Scientist: This site on a bacterial mRNA interferase mixes hydrophobic side chains, arginines and exposed backbone. How can a nanobody cover the greasy parts while satisfying the polar ones?

The target sequence is: MSRVREAPIAPAVRRRGEIWFADLDPIVGREQAGRRPVLIISDDTFSNGPADLVIVCPMTSTLRPIRSFVVIAPPEGGVTVPSAIMCHQVRTISVKRLIERWGAVSGATQQKVSDIVRILIP

The starting nanobody is: QVQLQESGGGLVQPGGSLRLSCAASGFTVSSDIMNWVRQAPGEGREWVSSITARDGTTYYADSVKGRFTIARDNVKNTLYLLMDSLKSDDTAVYYCARQVGRYAFKFSFFGSWGQGTQVTVSS

Modelled complex:
């Protein structure tokens, strides 16, 4: 039985409260390739676990007065312009969809998003 | 043909005030998110303020909050930036910019830009 060499343990690369640019929309029929920032809302253990999944809220640059939107402004989360976190669009995605980390939001923003998601998705 | 033309820049002492104007043509200024963006010498572009389409909700960078006011006049089709309590750090070229669509997360995706107006705050 050959000896298996253990690979170095990779550090945690995804954390709750981070904003990542992601490819959410594979092209299927008439779907456009959609790239947009997302907020990671899953805890760090899950986000870096063996399932290769994260739970996210996608963002939009369309700023409308909708109760499920949480708007952040530069420099929060590494956004360049005011951007809305769409708390009603919670989605589980493959970590392979994550392209680039932009930054992290404040603890207050994380709490506000969590509160809205909890209300909208019992 | 969409055009944006800024005016109202100039030299002002610290603590002074200026009003920038951005005359828009080729679209209705209330139909899209409108932005003020500035660029200080040797720096990248910095978002300053936005006003949303239709309902007119306003947003400000922390560095200008409480001192600057974004406004629009739908009759004159003009965007304004009212700047009070000016500081030397506010010295920059100020641009107005039209932001269209839900994927415009970066300045490179903005549809139209003015040529800019220089604001200089010096003692």
């Amino acid at each position: 039985m050959s000896r298996v060499r253990e690979a170095p343990i990779a550090p945690a690369v995804r954390r709750r409260g981070e904003i990542w640019f992601a490819d959410l929309d594979p092209i299927v029929g008439r779907e456009q390739a959609g790239r947009r920032p997302v907020l990671i809302i899953s805890d760090d253990t899950f986000s870096n676990g063996p399932a290769d999944l994260v739970i996210v809220c996608p963002m939009t640059s369309t700023l409308r007065p909708i109760r499920s939107f949480v708007v952040i402004a530069p420099p929060e989360g590494g956004v360049t312009v005011p951007s809305a976190i769409m708390c009603h669009q919670v989605r589980t995605i493959s970590v392979k969809r994550l392209i680039e980390r932009w930054g992290a939001v404040s603890g207050a923003t994380q709490q506000k998003v969590s509160d809205i998601v909890r209300i909208l998705i019992p | 043909q969409v055009q944006l033309q800024e005016s109202g820049g100039g030299l002002v002492q610290p603590g002074g005030s200026l009003r920038l104007s951005c005359a828009a043509s080729g679209f209705t200024v209330s139909s899209d998110i409108m932005n003020w963006v500035r660029q200080a010498p040797g720096e990248g572009r910095e978002w300053v303020s936005s006003i949303t389409a239709r309902d007119g909700t306003t947003y400000y960078a922390d560095s200008v909050k409480g001192r600057f006011t974004i406004a629009r006049d739908n009759v004159k089709n003009t965007l304004y930036l009212l700047m009070d309590s000016l500081k030397s750090d506010d010295t920059a070229v100020y641009y107005c910019a039209r932001q269209v669509g839900r994927y415009a997360f970066k300045f490179s995706f903005f549809g139209s830009w003015g040529q800019g107006t220089q604001v200089t705050v010096s003692s």

Colleague: Mostly through CDR3, with help from CDR1, CDR2 and the framework. All structures and outcomes here are computed, not measured. Each nanobody mutant is compared with the working design, the best so far.

Scientist: In CDR2, S50 grazes target P82 and T52 rests on target L63. With S50L and T52V, which way would binding move?

Colleague: Sharply downward, the prediction says. No reliable pose emerges. Leucine may crowd the interface, but the two effects cannot be separated.

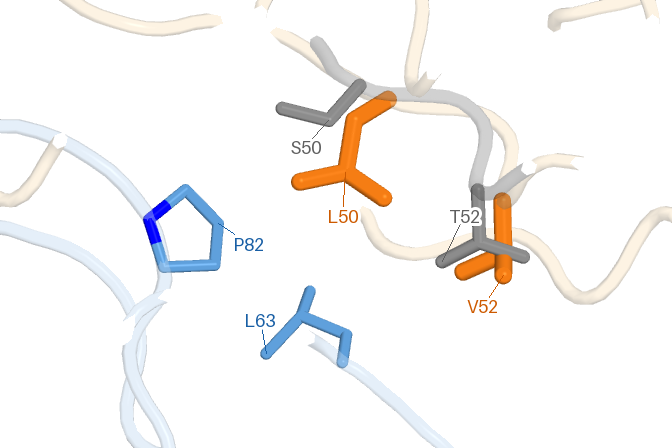
S50L and T52V near target L63 and P82, with old side chains gray, new ones orange and target residues blue. The close-ups each come from a single predicted structure, whose polar contacts are dashed; the discussion ignores those that don't recur across predictions.

Scientist: The backbone of A104 in CDR3 hydrogen-bonds to target S61. Would A104L make the binder better?

Colleague: Probably not; it is predicted to be worse. Leucine only brushes target S61 and V81, and binder positions 104 and 101 lose their bonds to S61, though binder F105 gains one to target T80. The bulk probably displaces the loop.

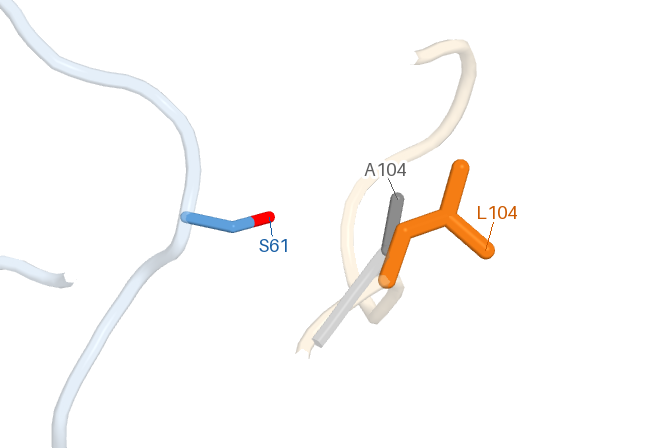
A104L beside target S61.

Scientist: Is it true that T52A alone, trimming the CDR2 side chain against target L63, weakens binding?

Colleague: No, predicted binding is comparable. Alanine hardly reaches L63, suggesting that this contact matters little. The working design stays unchanged.

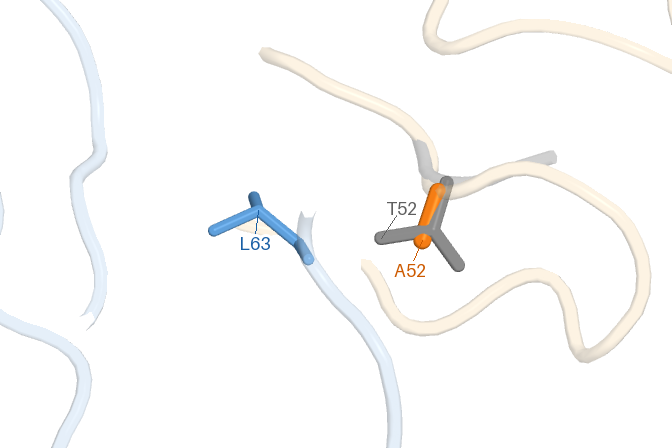
T52A beside target L63.

Scientist: In CDR3, G101's backbone bonds to target S61, and F107 lies against target T80 and V81. Is G101Y with F107Q harmful or helpful?

Colleague: Harmful, by the prediction. Y101 loses that bond, and binder R102 loses its backbone pairing with S61. Q107 bonds to the backbone of target T80 but leaves V81. Either mutation could be responsible.

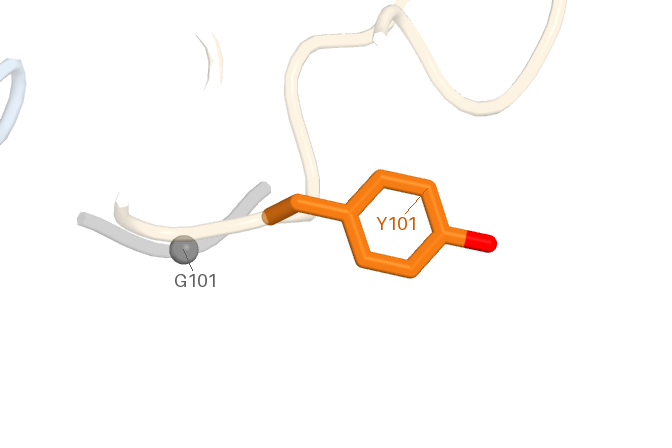
G101Y, with no target residue close enough to be drawn.

Scientist: F105 in CDR3 nestles among target R36, P37, M59, T60, S61, S83 and W102, while binder S50 skims target P82. Where would S50W with F105Y take binding?

Colleague: Far lower in the model, with no convincing pose. Tryptophan may be too large, or the tyrosine hydroxyl costly to bury.

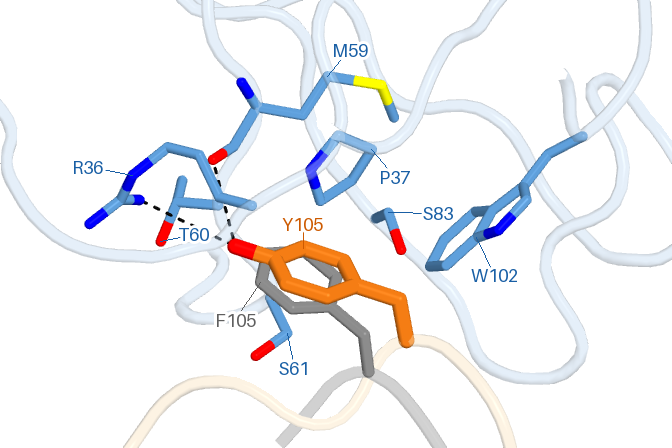
F105Y among target R36, P37, M59, T60, S61, S83 and W102.

Scientist: Would G101V alone, at the glycine bonded to target S61, improve the binder?

Colleague: Probably not; the prediction is much worse, and the complex cannot be placed reliably. The loop may need glycine's small size or backbone freedom, which branched valine lacks.

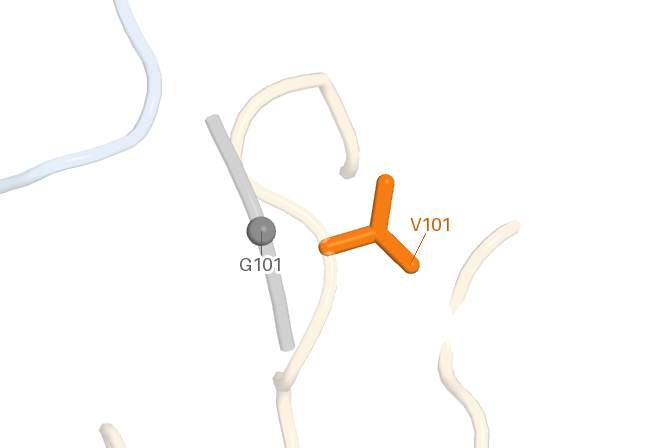
G101V laid onto the earlier design's pose, with no target residue close enough to be drawn.

Scientist: In CDR3, K106 leans on target W102, and F107 on target T80 and V81. Does a mutant with K106S and F107D bind more poorly?

Colleague: Yes, far more poorly, as computed. Without a trustworthy pose, I can only infer that short polar side chains suit this largely hydrophobic surface badly.

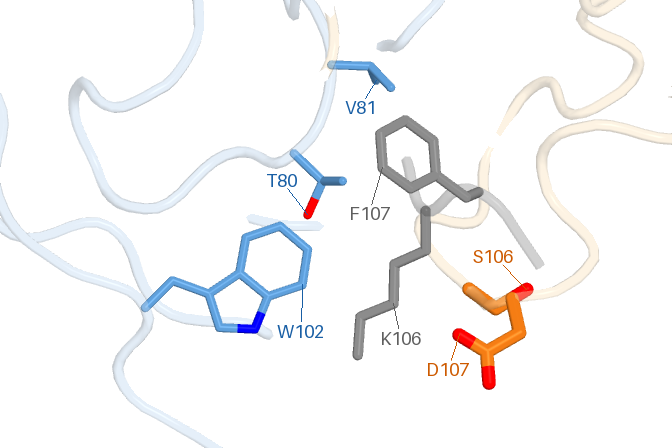
F107D and K106S laid onto the earlier design's pose, near target T80, V81 and W102.

Scientist: F105 fills the pocket around target P37 and M59, and F110, also in CDR3, touches target V81. Does F105H with F110Y hurt or help?

Colleague: It is predicted to hurt greatly, leaving no dependable pose. Both mutations add polarity at hydrophobic contacts, a plausible cost for either.

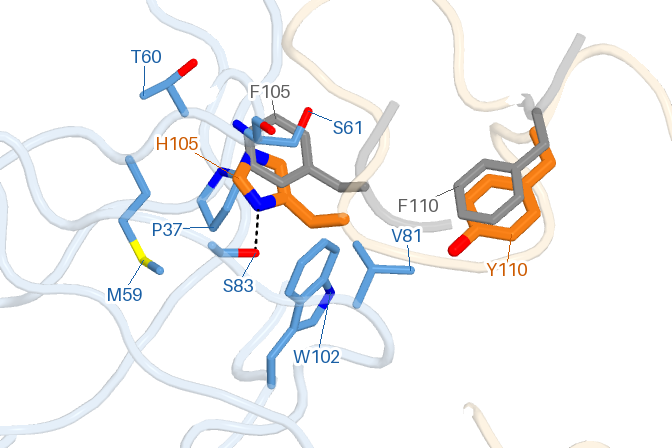
F105H and F110Y with target P37, M59, T60, S61, V81, S83 and W102.

Scientist: R102 in CDR3 pairs backbones with target S61 and sits near the like charge of target R36. Binder G111 has no lasting contact. If the working design acquires R102D and G111A, how does binding move?

Colleague: Upward, by the prediction, and this becomes the working design. D102 keeps the backbone pairing, forms a salt bridge with target R36 and hydrogen-bonds to target Q32. Exchanging repulsion for attraction is a plausible reason, but A111, still without steady contact, could contribute through CDR3's shape.

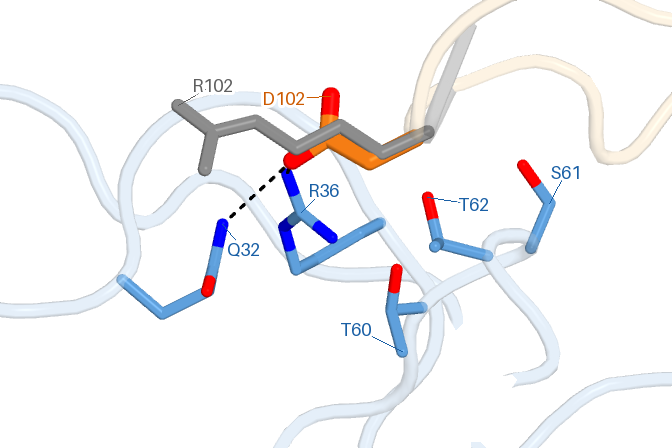
R102D with target Q32, R36, T60, S61 and T62.

Scientist: Y103 in CDR3 now covers target A33, G34 and R36, bonding to A33 and S61, while binder F105 occupies its pocket. Would Y103M with F105M be better?

Colleague: Probably not; predicted binding is about the same, so neither is kept. M103 retains target G34 and R36. M105 fills much the same pocket and pairs backbones with target T80. Elsewhere, binder I33 and T52 leave target L63, while binder Y59 gains target P82. Gains and losses may cancel.

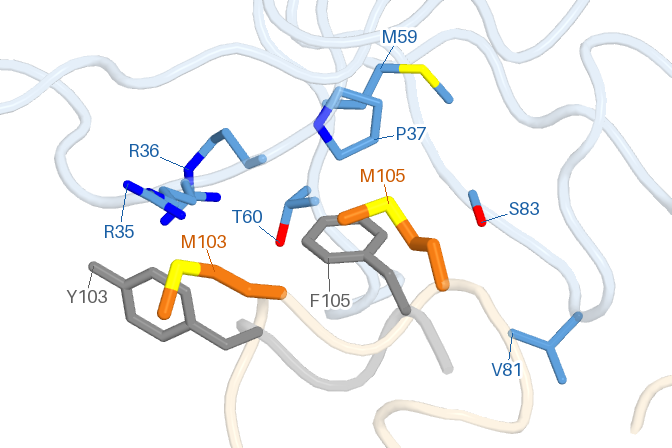
F105M and Y103M with target R35, R36, P37, M59, T60, V81 and S83.

Scientist: F107 contacts target T80 and V81. Would I be right to suspect that F107Y weakens binding?

Colleague: Yes, the prediction agrees. Y107 stays on T80 and gains a backbone bond there, but loses V81. The hydroxyl may shift the ring off that hydrophobic contact, and new contacts by binder Y59 and F105 apparently do not compensate.

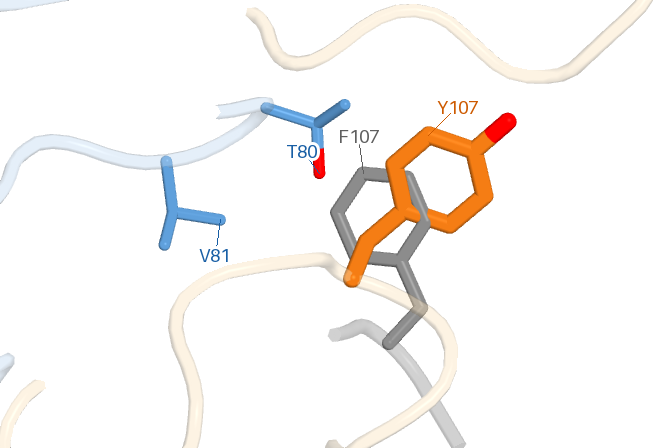
F107Y beside target T80 and V81.

Scientist: S30 in CDR1 has no stable contact, and K106 now only grazes target W102. Is S30R with K106M harmful or helpful?

Colleague: Helpful, as modelled, and both join the working design. M106 settles against target F21 and W102, and binder Y59 gains target P82. Uncharged, flexible methionine plausibly suits those aromatic rings. R30 makes no steady contact, but its contribution is not separated out.

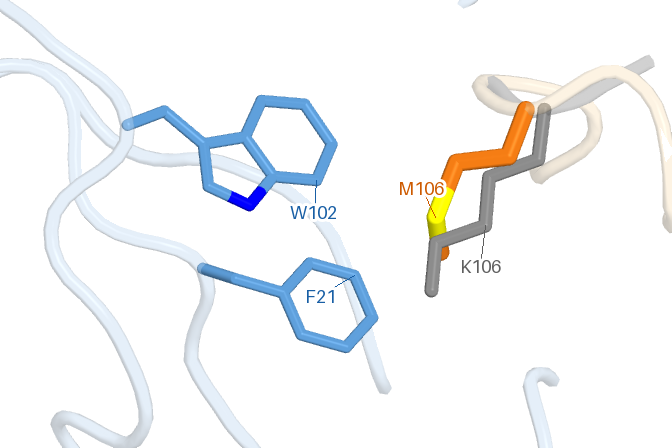
K106M beside target F21 and W102.

Scientist: G101 and D102 both bond to target S61, and D102 has its salt bridge with target R36. Which way would binding go with G101Y and D102Y?

Colleague: Steeply down, in the prediction, with no credible pose. Losing the negative charge and crowding the loop with rings could both matter.

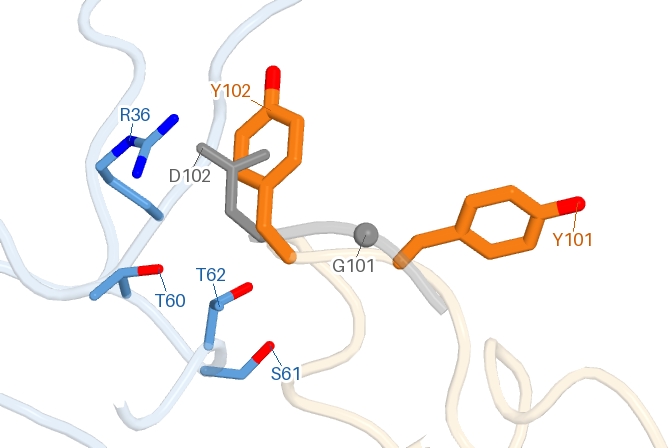
D102Y and G101Y with target R36, T60, S61 and T62.

Scientist: Would D102L with F109S improve things? D102 pairs with target R36 and S61, whereas F109 in CDR3 has no persistent contact.

Colleague: Probably not; computed binding is much weaker. The pose shifts, L102 has a backbone bond to target S61 but no salt bridge, and binder F105 loses target S83. The missing charge is a likely cause, although F109 may have been supporting the loop.

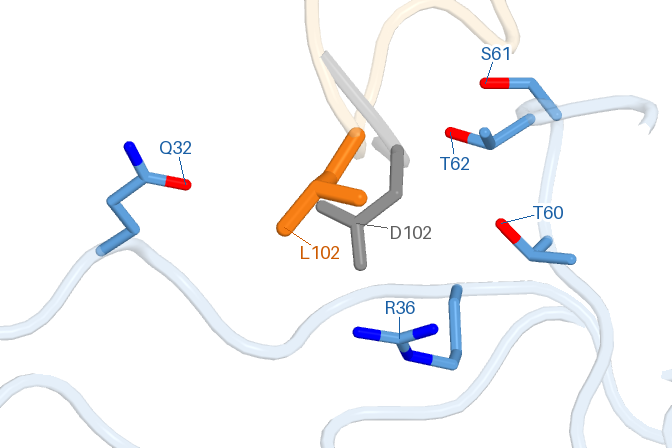
D102L with target Q32, R36, T60, S61 and T62.

Scientist: Y59 in CDR2 spans target L63, V71 and P82, and Y103 covers target A33, G34 and R36. Is binding poorer with Y59V and Y103W?

Colleague: Yes, much poorer by prediction. V59 only brushes target L63, A73 and P82. W103 keeps its backbone bond to target S61 but loses the side-chain contacts. Valine may be too short and tryptophan too bulky, with their shares unknown.

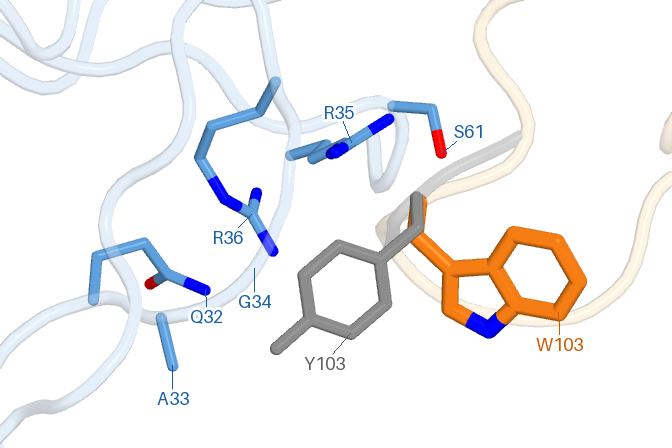
Y103W with target Q32, A33, G34, R35, R36 and S61.

Scientist: Besides that packing, Y103 hydrogen-bonds to the backbone of target A33. Is Y103L alone harmful or helpful?

Colleague: Helpful, according to the prediction, so it enters the working design. L103 lies against target R36 and keeps the backbone bond to S61, but gives up A33 and G34. The contacts do not explain the gain.

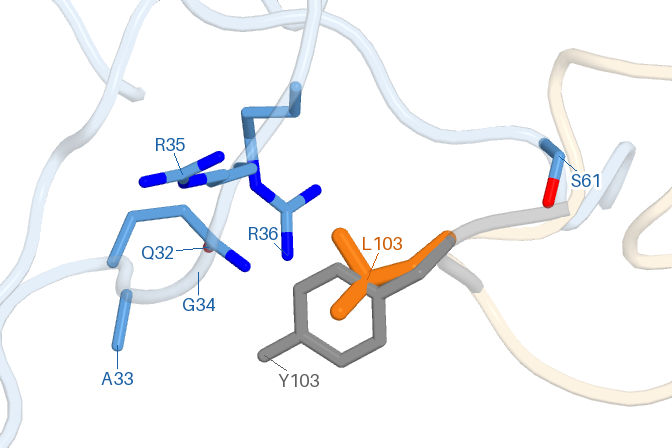
Y103L with target Q32, A33, G34, R35, R36 and S61.

Scientist: D55 in CDR2 rests on target P65, and F107 on target T80 and V81. Where would D55K with F107M move binding?

Colleague: Downward, as computed, so neither is kept. K55 still meets target P65, but M107 scarcely reaches T80 and V81, and binder M106 loses target F21. Looser packing may outweigh a new backbone bond from binder F105 to target T80, though the charge reversal could also matter.

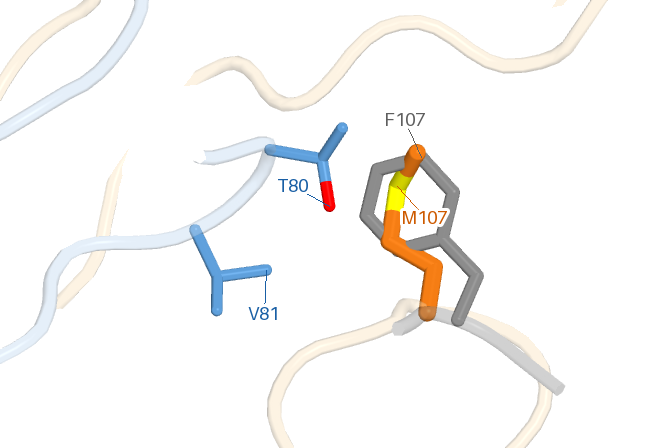
F107M beside target T80 and V81.

Scientist: Which design is best overall?

Colleague: The one carrying S30R, R102D, Y103L, K106M and G111A. It is predicted to bind far better than the start, with a confidently modelled interface.

Its sequence is: QVQLQESGGGLVQPGGSLRLSCAASGFTVRSDIMNWVRQAPGEGREWVSSITARDGTTYYADSVKGRFTIARDNVKNTLYLLMDSLKSDDTAVYYCARQVGDLAFMFSFFASWGQGTQVTVSS

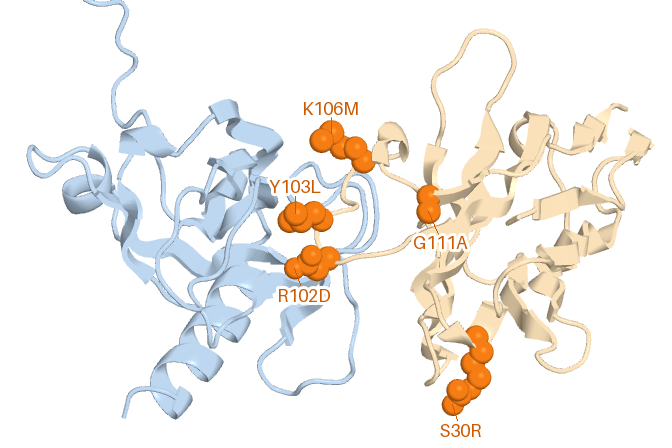
The whole final complex, with the target pale blue, the binder pale orange and side chains that differ from the start as orange spheres.

Scientist: What does this target want from a binder?

Colleague: The predictions favor a CDR3 whose backbone, from 101 to 104, hydrogen-bonds to target S61, with glycine at 101 and a small residue at 104. Beside target R36, they favor aspartate at binder position 102 and leucine at 103.

Further along, they favor hydrophobic side chains: F105 in the pocket around target P37 and M59, M106 against target F21 and W102, and F107 and F110 on target V81. Methionine also appears tolerable at 105, but that evidence, like the support for D102, M106 and F110, comes from paired mutations. Outside CDR3, binder W47 covers target A73, P74 and P82, though it is never varied, and binder Y59 covers target L63, V71 and P82.

The predictions argue against bulk at binder positions 101 and 104 and against replacing F107, even with tyrosine. Less certainly, because these mutations come in pairs, they disfavor enlarging S50, shortening Y59, removing the charge at 102, tryptophan at 103 and added polarity at 105 or 110.